The nanobody covered one flank of the bacterial cobalamin biosynthesis protein CbiX: the face of a helix with both hydrophobic and charged side chains, the edge of the neighboring strand, and parts of a loop and a second helix.

Target sequence, possibly one domain of the protein: MARALIIVDHGSRRPEAHAHLLWIAEQVRQRAPELGVYVAHMELAEPSIDTAIDSCVKDGASEIQVHPLFLVPGHHLTQDIPALIQRSSERHPGVRIRMTDAVGSVADLADLILRTL

Starting nanobody: DVQLVESGGGLVQPGGSLRLSCAYSGSNDYLYMFDWYRQAPGKERELVAGIFQFGSGYADSTNYADSVKGRFTISRDSAKNTVYLQMNSLKPEDTAVYYCNAPKVKPWKLRPYWGQGTQVTVSS

A model of the two together, with the target as the first chain:
Amino acid sequence: MARALIIVDHGSRRPEAHAHLLWIAEQVRQRAPELGVYVAHMELAEPSIDTAIDSCVKDGASEIQVHPLFLVPGHHLTQDIPALIQRSSERHPGVRIRMTDAVGSVADLADLILRTL
Amino acid sequence: DVQLVESGGGLVQPGGSLRLSCAYSGSNDYLYMFDWYRQAPGKERELVAGIFQFGSGYADSTNYADSVKGRFTISRDSAKNTVYLQMNSLKPEDTAVYYCNAPKVKPWKLRPYWGQGTQVTVSS
Repeated sequence: MARALIIVDHGSRRPEAHAHLLWIAEQVRQRAPELGVYVAHMELAEPSIDTAIDSCVKDGASEIQVHPLFLVPGHHLTQDIPALIQRSSERHPGVRIRMTDAVGSVADLADLILRTL
Repeated sequence: DVQLVESGGGLVQPGGSLRLSCAYSGSNDYLYMFDWYRQAPGKERELVAGIFQFGSGYADSTNYADSVKGRFTISRDSAKNTVYLQMNSLKPEDTAVYYCNAPKVKPWKLRPYWGQGTQVTVSS
């Protein structure tokens, strides 16, 4: 019933990267106010995906989607996040946890690029 | 928790100008984003303008609802912990309660934080 979206980047020690992730997350929240929107990082910054999932569950989410904000597929997308989701599902058996397509994998990315011209 | 206090509302004739202020306090974290929303009687709250600061040395990024582009300007004075909305060429349809919003993550969920609002009335 309650739906959460976790937007995940690689992580960075740079404040500008954190700020940019927050801006993207706010743009999503404004367009989908029914979603609980969370942020997470693979490394170098808080929170981790595990911590964000726990926070979603504490806030009452029954459905969690993890969106990788990655342009290209790599080990995180193909192995790390899927393995983490499997383990987190075992920790939270009443919650459906899934990975979305990464932002770099959607066909509309070409249209987005053209809109920047 | 962040605290937001709007001011500067009032009654103004069509074509007039007002500047709204949003003073913010109560956060240890740097606040990257602020929005102005408005709510007219019988309508849902709608986004008017947003300002985002990517970091030191970068210009602020701003965005506006189509209905206010070219008339309204959002700005930020970090030394005064204040965000402004300069409203020019005001029209009766701009009549609303204007709310300042500071989106922030707490603990890990992105949440809006609202002020109490300030009334703007555009009338002859």

All structures here were computed, and every verdict on binding came from a predicted score for the interface, with nothing measured. Residues are numbered sequentially along each chain, not by an antibody scheme.

At the start, all three of the binder's variable loops (CDRs) met the main target helix. Met33 in CDR1 lay against target Leu22, Trp23 and Glu26, and Phe52 in CDR2 against Ala19 and Trp23. CDR3 reached across to the strand, while framework residues Asp35 and Tyr37 hydrogen-bonded to target Gln30.

## Step 1: Trp108Ala and Lys109Arg

The CDR3 replacements Trp108Ala and Lys109Arg improved the modelled interface, and both were carried forward. The tryptophan had spread over target Glu46, Pro47, Thr51 and Ser55. Alanine sat against Pro47 and Ala52, and its backbone hydrogen-bonded to that of target Val39. Arg109 kept the lysine's contact with target Tyr38 and added a salt bridge to Asp59. A smaller residue may have let the loop settle against the strand, but either replacement could account for the gain.

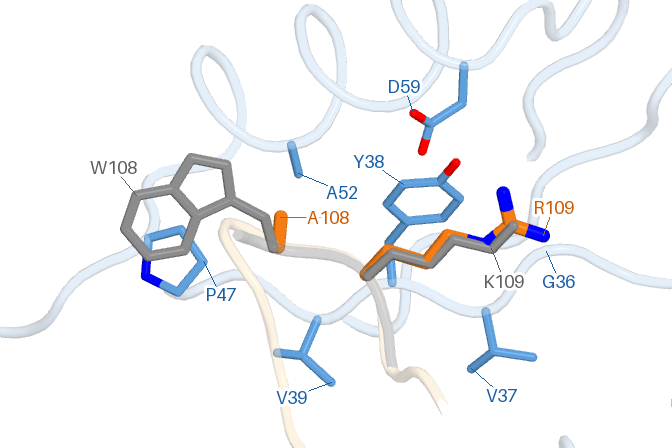
Trp108Ala and Lys109Arg near target Tyr38, Val39, Pro47 and Asp59, with old side chains gray, new ones orange and target residues blue. Dashes in these pictures mark polar contacts in a single prediction; the description keeps to bonds found in a majority of the models.

## Step 2: Val105Ile and Ala108Pro

With Val105Ile and Ala108Pro in CDR3, the modelled interface deteriorated sharply, and the pair was dropped. Val105 had touched target Leu22 and Val39, but the variant could not be placed reliably. Proline lacks an amide hydrogen and restricts the backbone, so it may have disrupted the pairing with Val39. Crowding by the larger isoleucine was also possible.

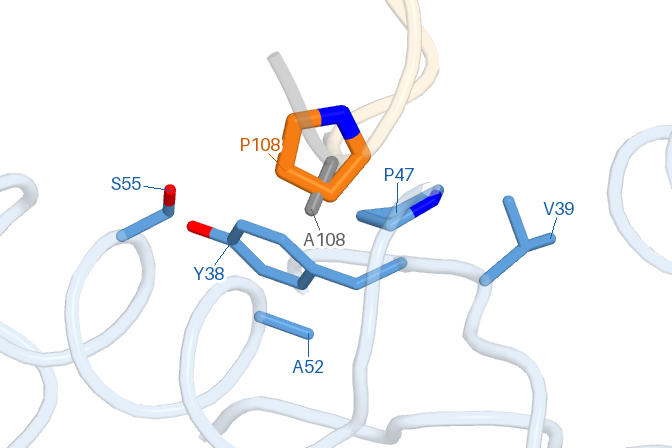
Ala108Pro beside target Val39, Pro47 and Ala52.

## Step 3: Phe52Tyr and Pro112Asp

Phe52Tyr in CDR2 and Pro112Asp in CDR3 gave a design far inferior by the score to the best design so far. No dependable pose emerged. Tyrosine would bring a hydroxyl to the hydrophobic contact with target Ala19 and Trp23, while aspartate would loosen the backbone where proline had only grazed target Arg29. Either might have done the damage.

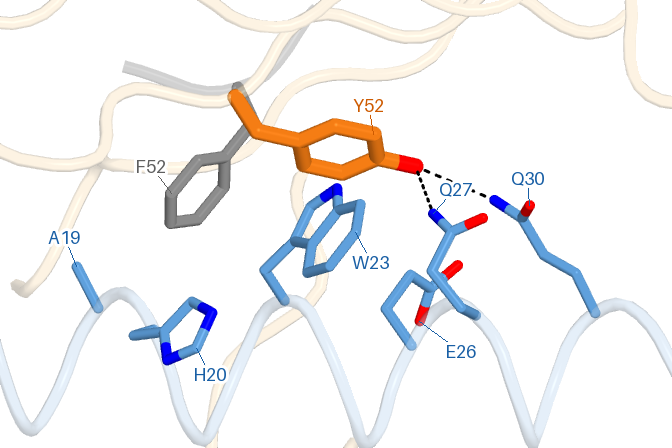
Phe52Tyr near target Ala19, His20 and Trp23.

## Step 4: Pro103Arg

Pro103Arg, alone in CDR3, made the modelled interface deteriorate greatly. Proline had rested against target Glu26. Although arginine could in principle pair with that glutamate, the complex became uncertain. Perhaps the loop needed proline's compact rigidity, or the new charge was repelled by nearby target Arg29.

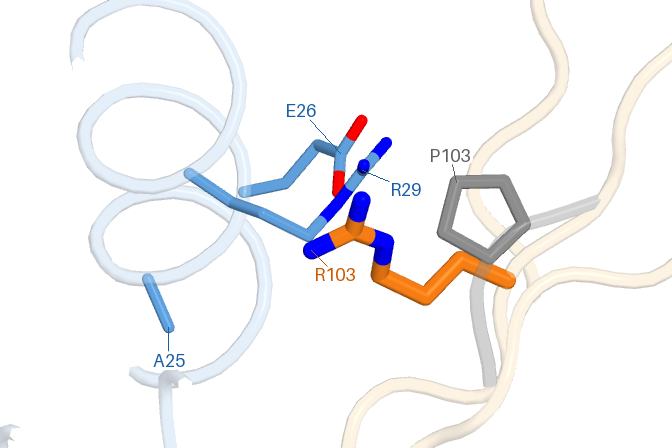
Pro103Arg laid onto the earlier design's pose, near target Glu26 and Arg29.

## Step 5: Tyr58Gln and Leu110Ala

Combining Tyr58Gln in CDR2 with Leu110Ala in CDR3 proved far inferior by the score. Tyr58 had leaned on target Glu16. Leu110 had lain against target Ala25, Glu26 and Arg29 while its backbone bonded to Val37, linking helix and strand. Trimming that leucine plausibly removed important packing, but the variant had no trustworthy pose, and the tyrosine was lost too.

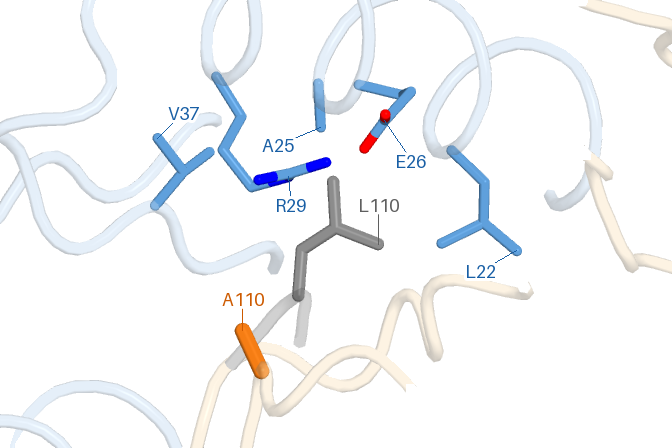
Leu110Ala laid onto the earlier design's pose, among target Ala25, Glu26, Arg29 and Val37.

## Step 6: Tyr58Arg and Arg109Trp

After Tyr58Arg and Arg109Trp, the modelled interface deteriorated severely. The new contacts could not be read with confidence. Tryptophan could not reproduce the salt bridge to target Asp59 and may have been too bulky beside Tyr38. Any attraction between Arg58 and target Glu16 was not enough to rescue the pair.

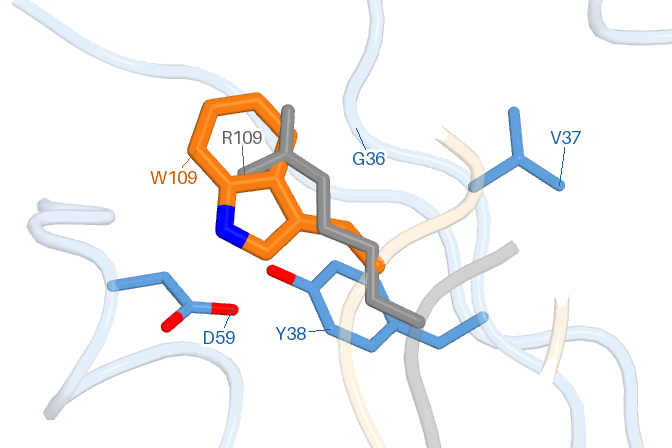
Arg109Trp beside target Tyr38 and Asp59.

## Step 7: Phe52Ser

The single replacement Phe52Ser was far inferior by the score. The phenyl ring had covered target Ala19 and Trp23, and with small, polar serine the binder found no convincing placement. Because nothing else was replaced, the loss belonged to position 52, suggesting that this patch needed a hydrophobic partner.

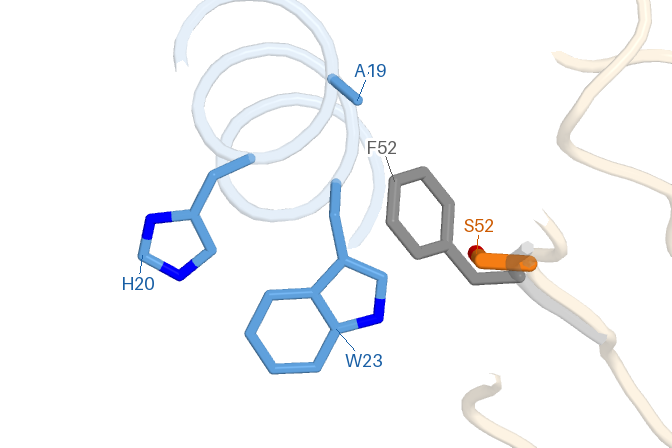
Phe52Ser laid onto the earlier design's pose, facing target Ala19, His20 and Trp23.

## Step 8: Arg111Lys

Arg111Lys in CDR3 left the modelled interface about level and was not adopted. Arginine had formed a salt bridge with target Asp59, whereas lysine made no lasting contact. That bridge appeared dispensable, possibly because binder Arg109 already engaged the same aspartate.

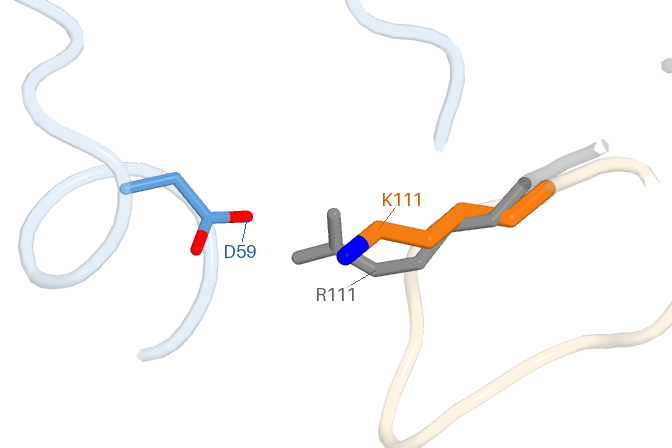
Arg111Lys near target Asp59.

## Step 9: Phe52Met

With Phe52Met, the score was essentially unchanged, so phenylalanine stayed. Methionine reached the same target residues, Ala19 and Trp23. Set beside the serine result, this suggested that a flexible hydrophobic chain could do the work of the aromatic ring.

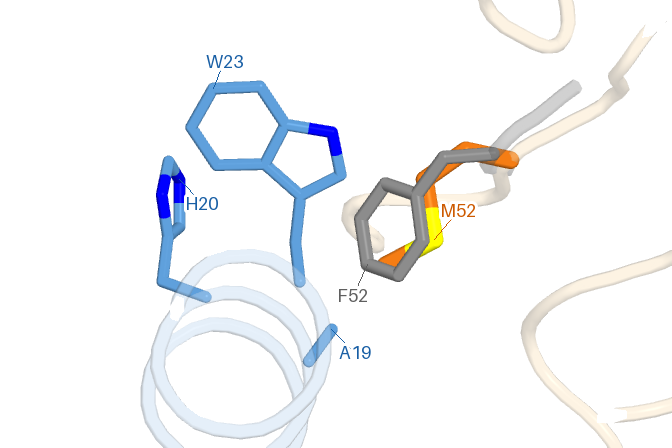
Phe52Met facing target Ala19, His20 and Trp23.

## Step 10: Pro107Asn

Pro107Asn in CDR3 improved the modelled interface, joining Ala108 and Arg109 in the best design so far. Proline had only brushed target Pro47 and Ser55. With asparagine, a hydrogen bond involving the backbone formed to Ser55. Freeing the main chain from the proline ring may therefore have mattered more than the particular side chain introduced.

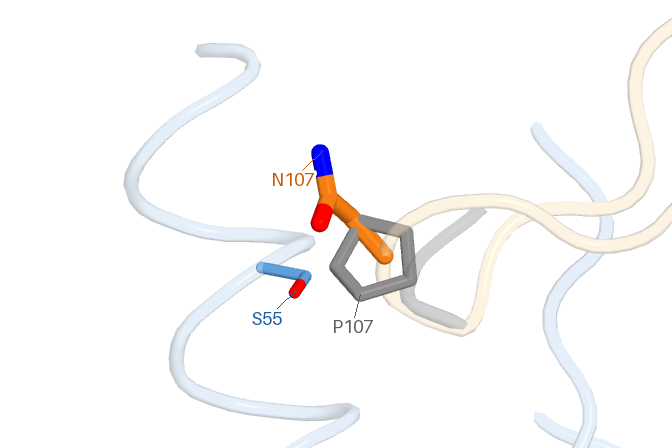
Pro107Asn beside target Ser55.

## Step 11: Phe52Leu and Asn107Arg

Phe52Leu with Asn107Arg was inferior by the score to the step 10 design. Arg107 preserved the backbone bond to target Ser55. Leu52 held target Trp23 but released Ala19, while binder Phe54 picked up Ala19 and Glu16. Farther away, binder Asp35 lost its hydrogen bond to target Gln30. A shift along the helix might explain the decline, though it could not be assigned to one replacement.

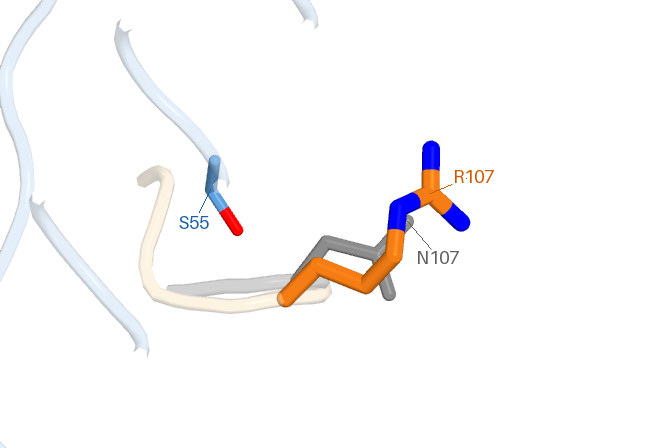
Asn107Arg beside target Ser55.

## Step 12: Phe52Trp and Ala108Leu

When Phe52Trp and Ala108Leu were introduced, the modelled interface deteriorated. Trp52 touched target Trp23 but not Ala19, which binder Phe54 took up, and Tyr58 gained a hydrogen bond to target Glu16. Leu108 lay on target Pro47, Thr51 and Ser55, much like the original tryptophan, and the backbone bond to Val39 disappeared. Binder Val105 also lost Val39, and Arg109 lost its bridge to Asp59. Bulk at 108 may have lifted CDR3 from the strand, although Trp52 could have contributed.

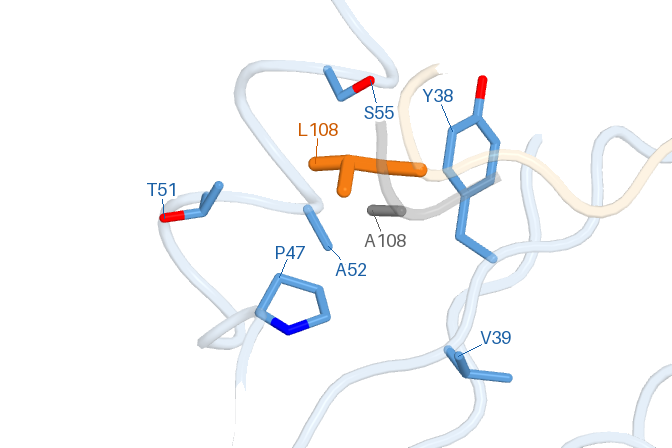
Ala108Leu among target Val39, Pro47, Thr51 and Ser55.

## Step 13: Arg109Val and Leu110Lys

The adjacent replacements Arg109Val and Leu110Lys were far inferior by the score, and no reliable complex was predicted. Valine could not bridge to target Asp59 as arginine had. Lysine would put a charge where leucine had fitted against target Ala25, Glu26 and Arg29. As in step 5, losing Leu110 was a plausible but unisolated cause.

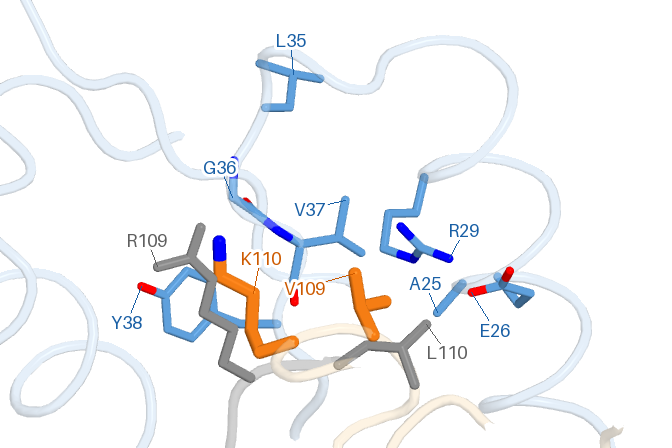
Arg109Val and Leu110Lys laid onto the earlier design's pose, near target Ala25, Arg29, Val37 and Tyr38.

## Step 14: Phe52Val and Arg109Met

Phe52Val and Arg109Met roughly tied with the best design so far and were not kept. Val52 retained target Trp23, leaving Ala19 to binder Phe54. Met109 lay against target Gly36 and Tyr38 without the Asp59 bridge, and Leu110 lost touch with target Arg29. Unless the replacements offset each other, neither that bridge nor the contact between position 52 and Ala19 was essential.

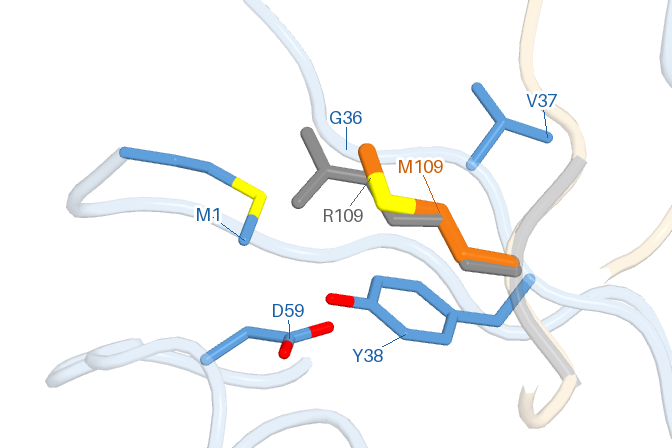
Arg109Met near target Gly36, Tyr38 and Asp59.

## Step 15: Ser56Pro

Ser56Pro in CDR2 was superior by the score and was retained. Neither serine nor proline made a persistent contact with the target, so direct contacts did not explain the gain. Nearby, however, binder Phe54 gained packing against target Glu16, and Tyr58 formed a hydrogen bond to it. Proline may have steadied the loop in a shape that presented those neighbors well.

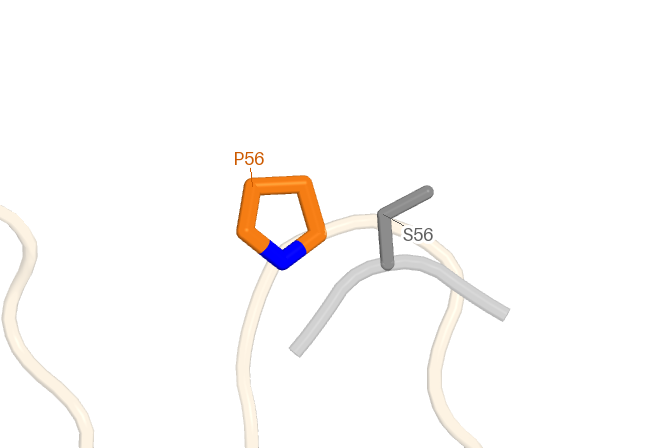
Ser56Pro, with no target residue close enough to be drawn.

## The resulting design

The best design overall came from step 15 and carried Ser56Pro, Pro107Asn, Trp108Ala and Lys109Arg. It was far superior to the start by the score, and its interface was predicted with confidence.

Final nanobody: DVQLVESGGGLVQPGGSLRLSCAYSGSNDYLYMFDWYRQAPGKERELVAGIFQFGPGYADSTNYADSVKGRFTISRDSAKNTVYLQMNSLKPEDTAVYYCNAPKVKNARLRPYWGQGTQVTVSS

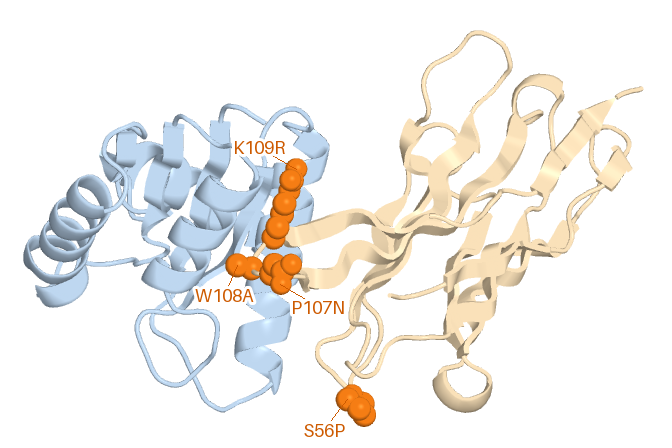
The whole final complex, with the target pale blue, the binder pale orange and side chains that differ from the start as orange spheres.

Along the main helix, the predictions favored hydrophobic cover for target Ala19, Leu22 and Trp23, supplied by binder Tyr32, Met33, Phe52 and Val105. Methionine served about as well at 52. They also favored proline at 56, with Phe54 and Tyr58 meeting target Glu16. Binder Asp35 and Tyr37 held target Gln30, though these two, like Tyr32 and Met33, were never varied.

In CDR3, the predictions favored backbone hydrogen bonds: Asn107 with target Ser55, a small Ala108 with Val39, and Leu110 with Val37, its side chain resting on the helix. Long side chains suited position 109 beside target Tyr38, while either salt bridge to Asp59 seemed individually expendable. The clearest things to avoid were serine at 52 and arginine in place of Pro103. On the weaker evidence of paired replacements, the predictions also disfavored bulk or proline at 108 and a small or charged residue at 110.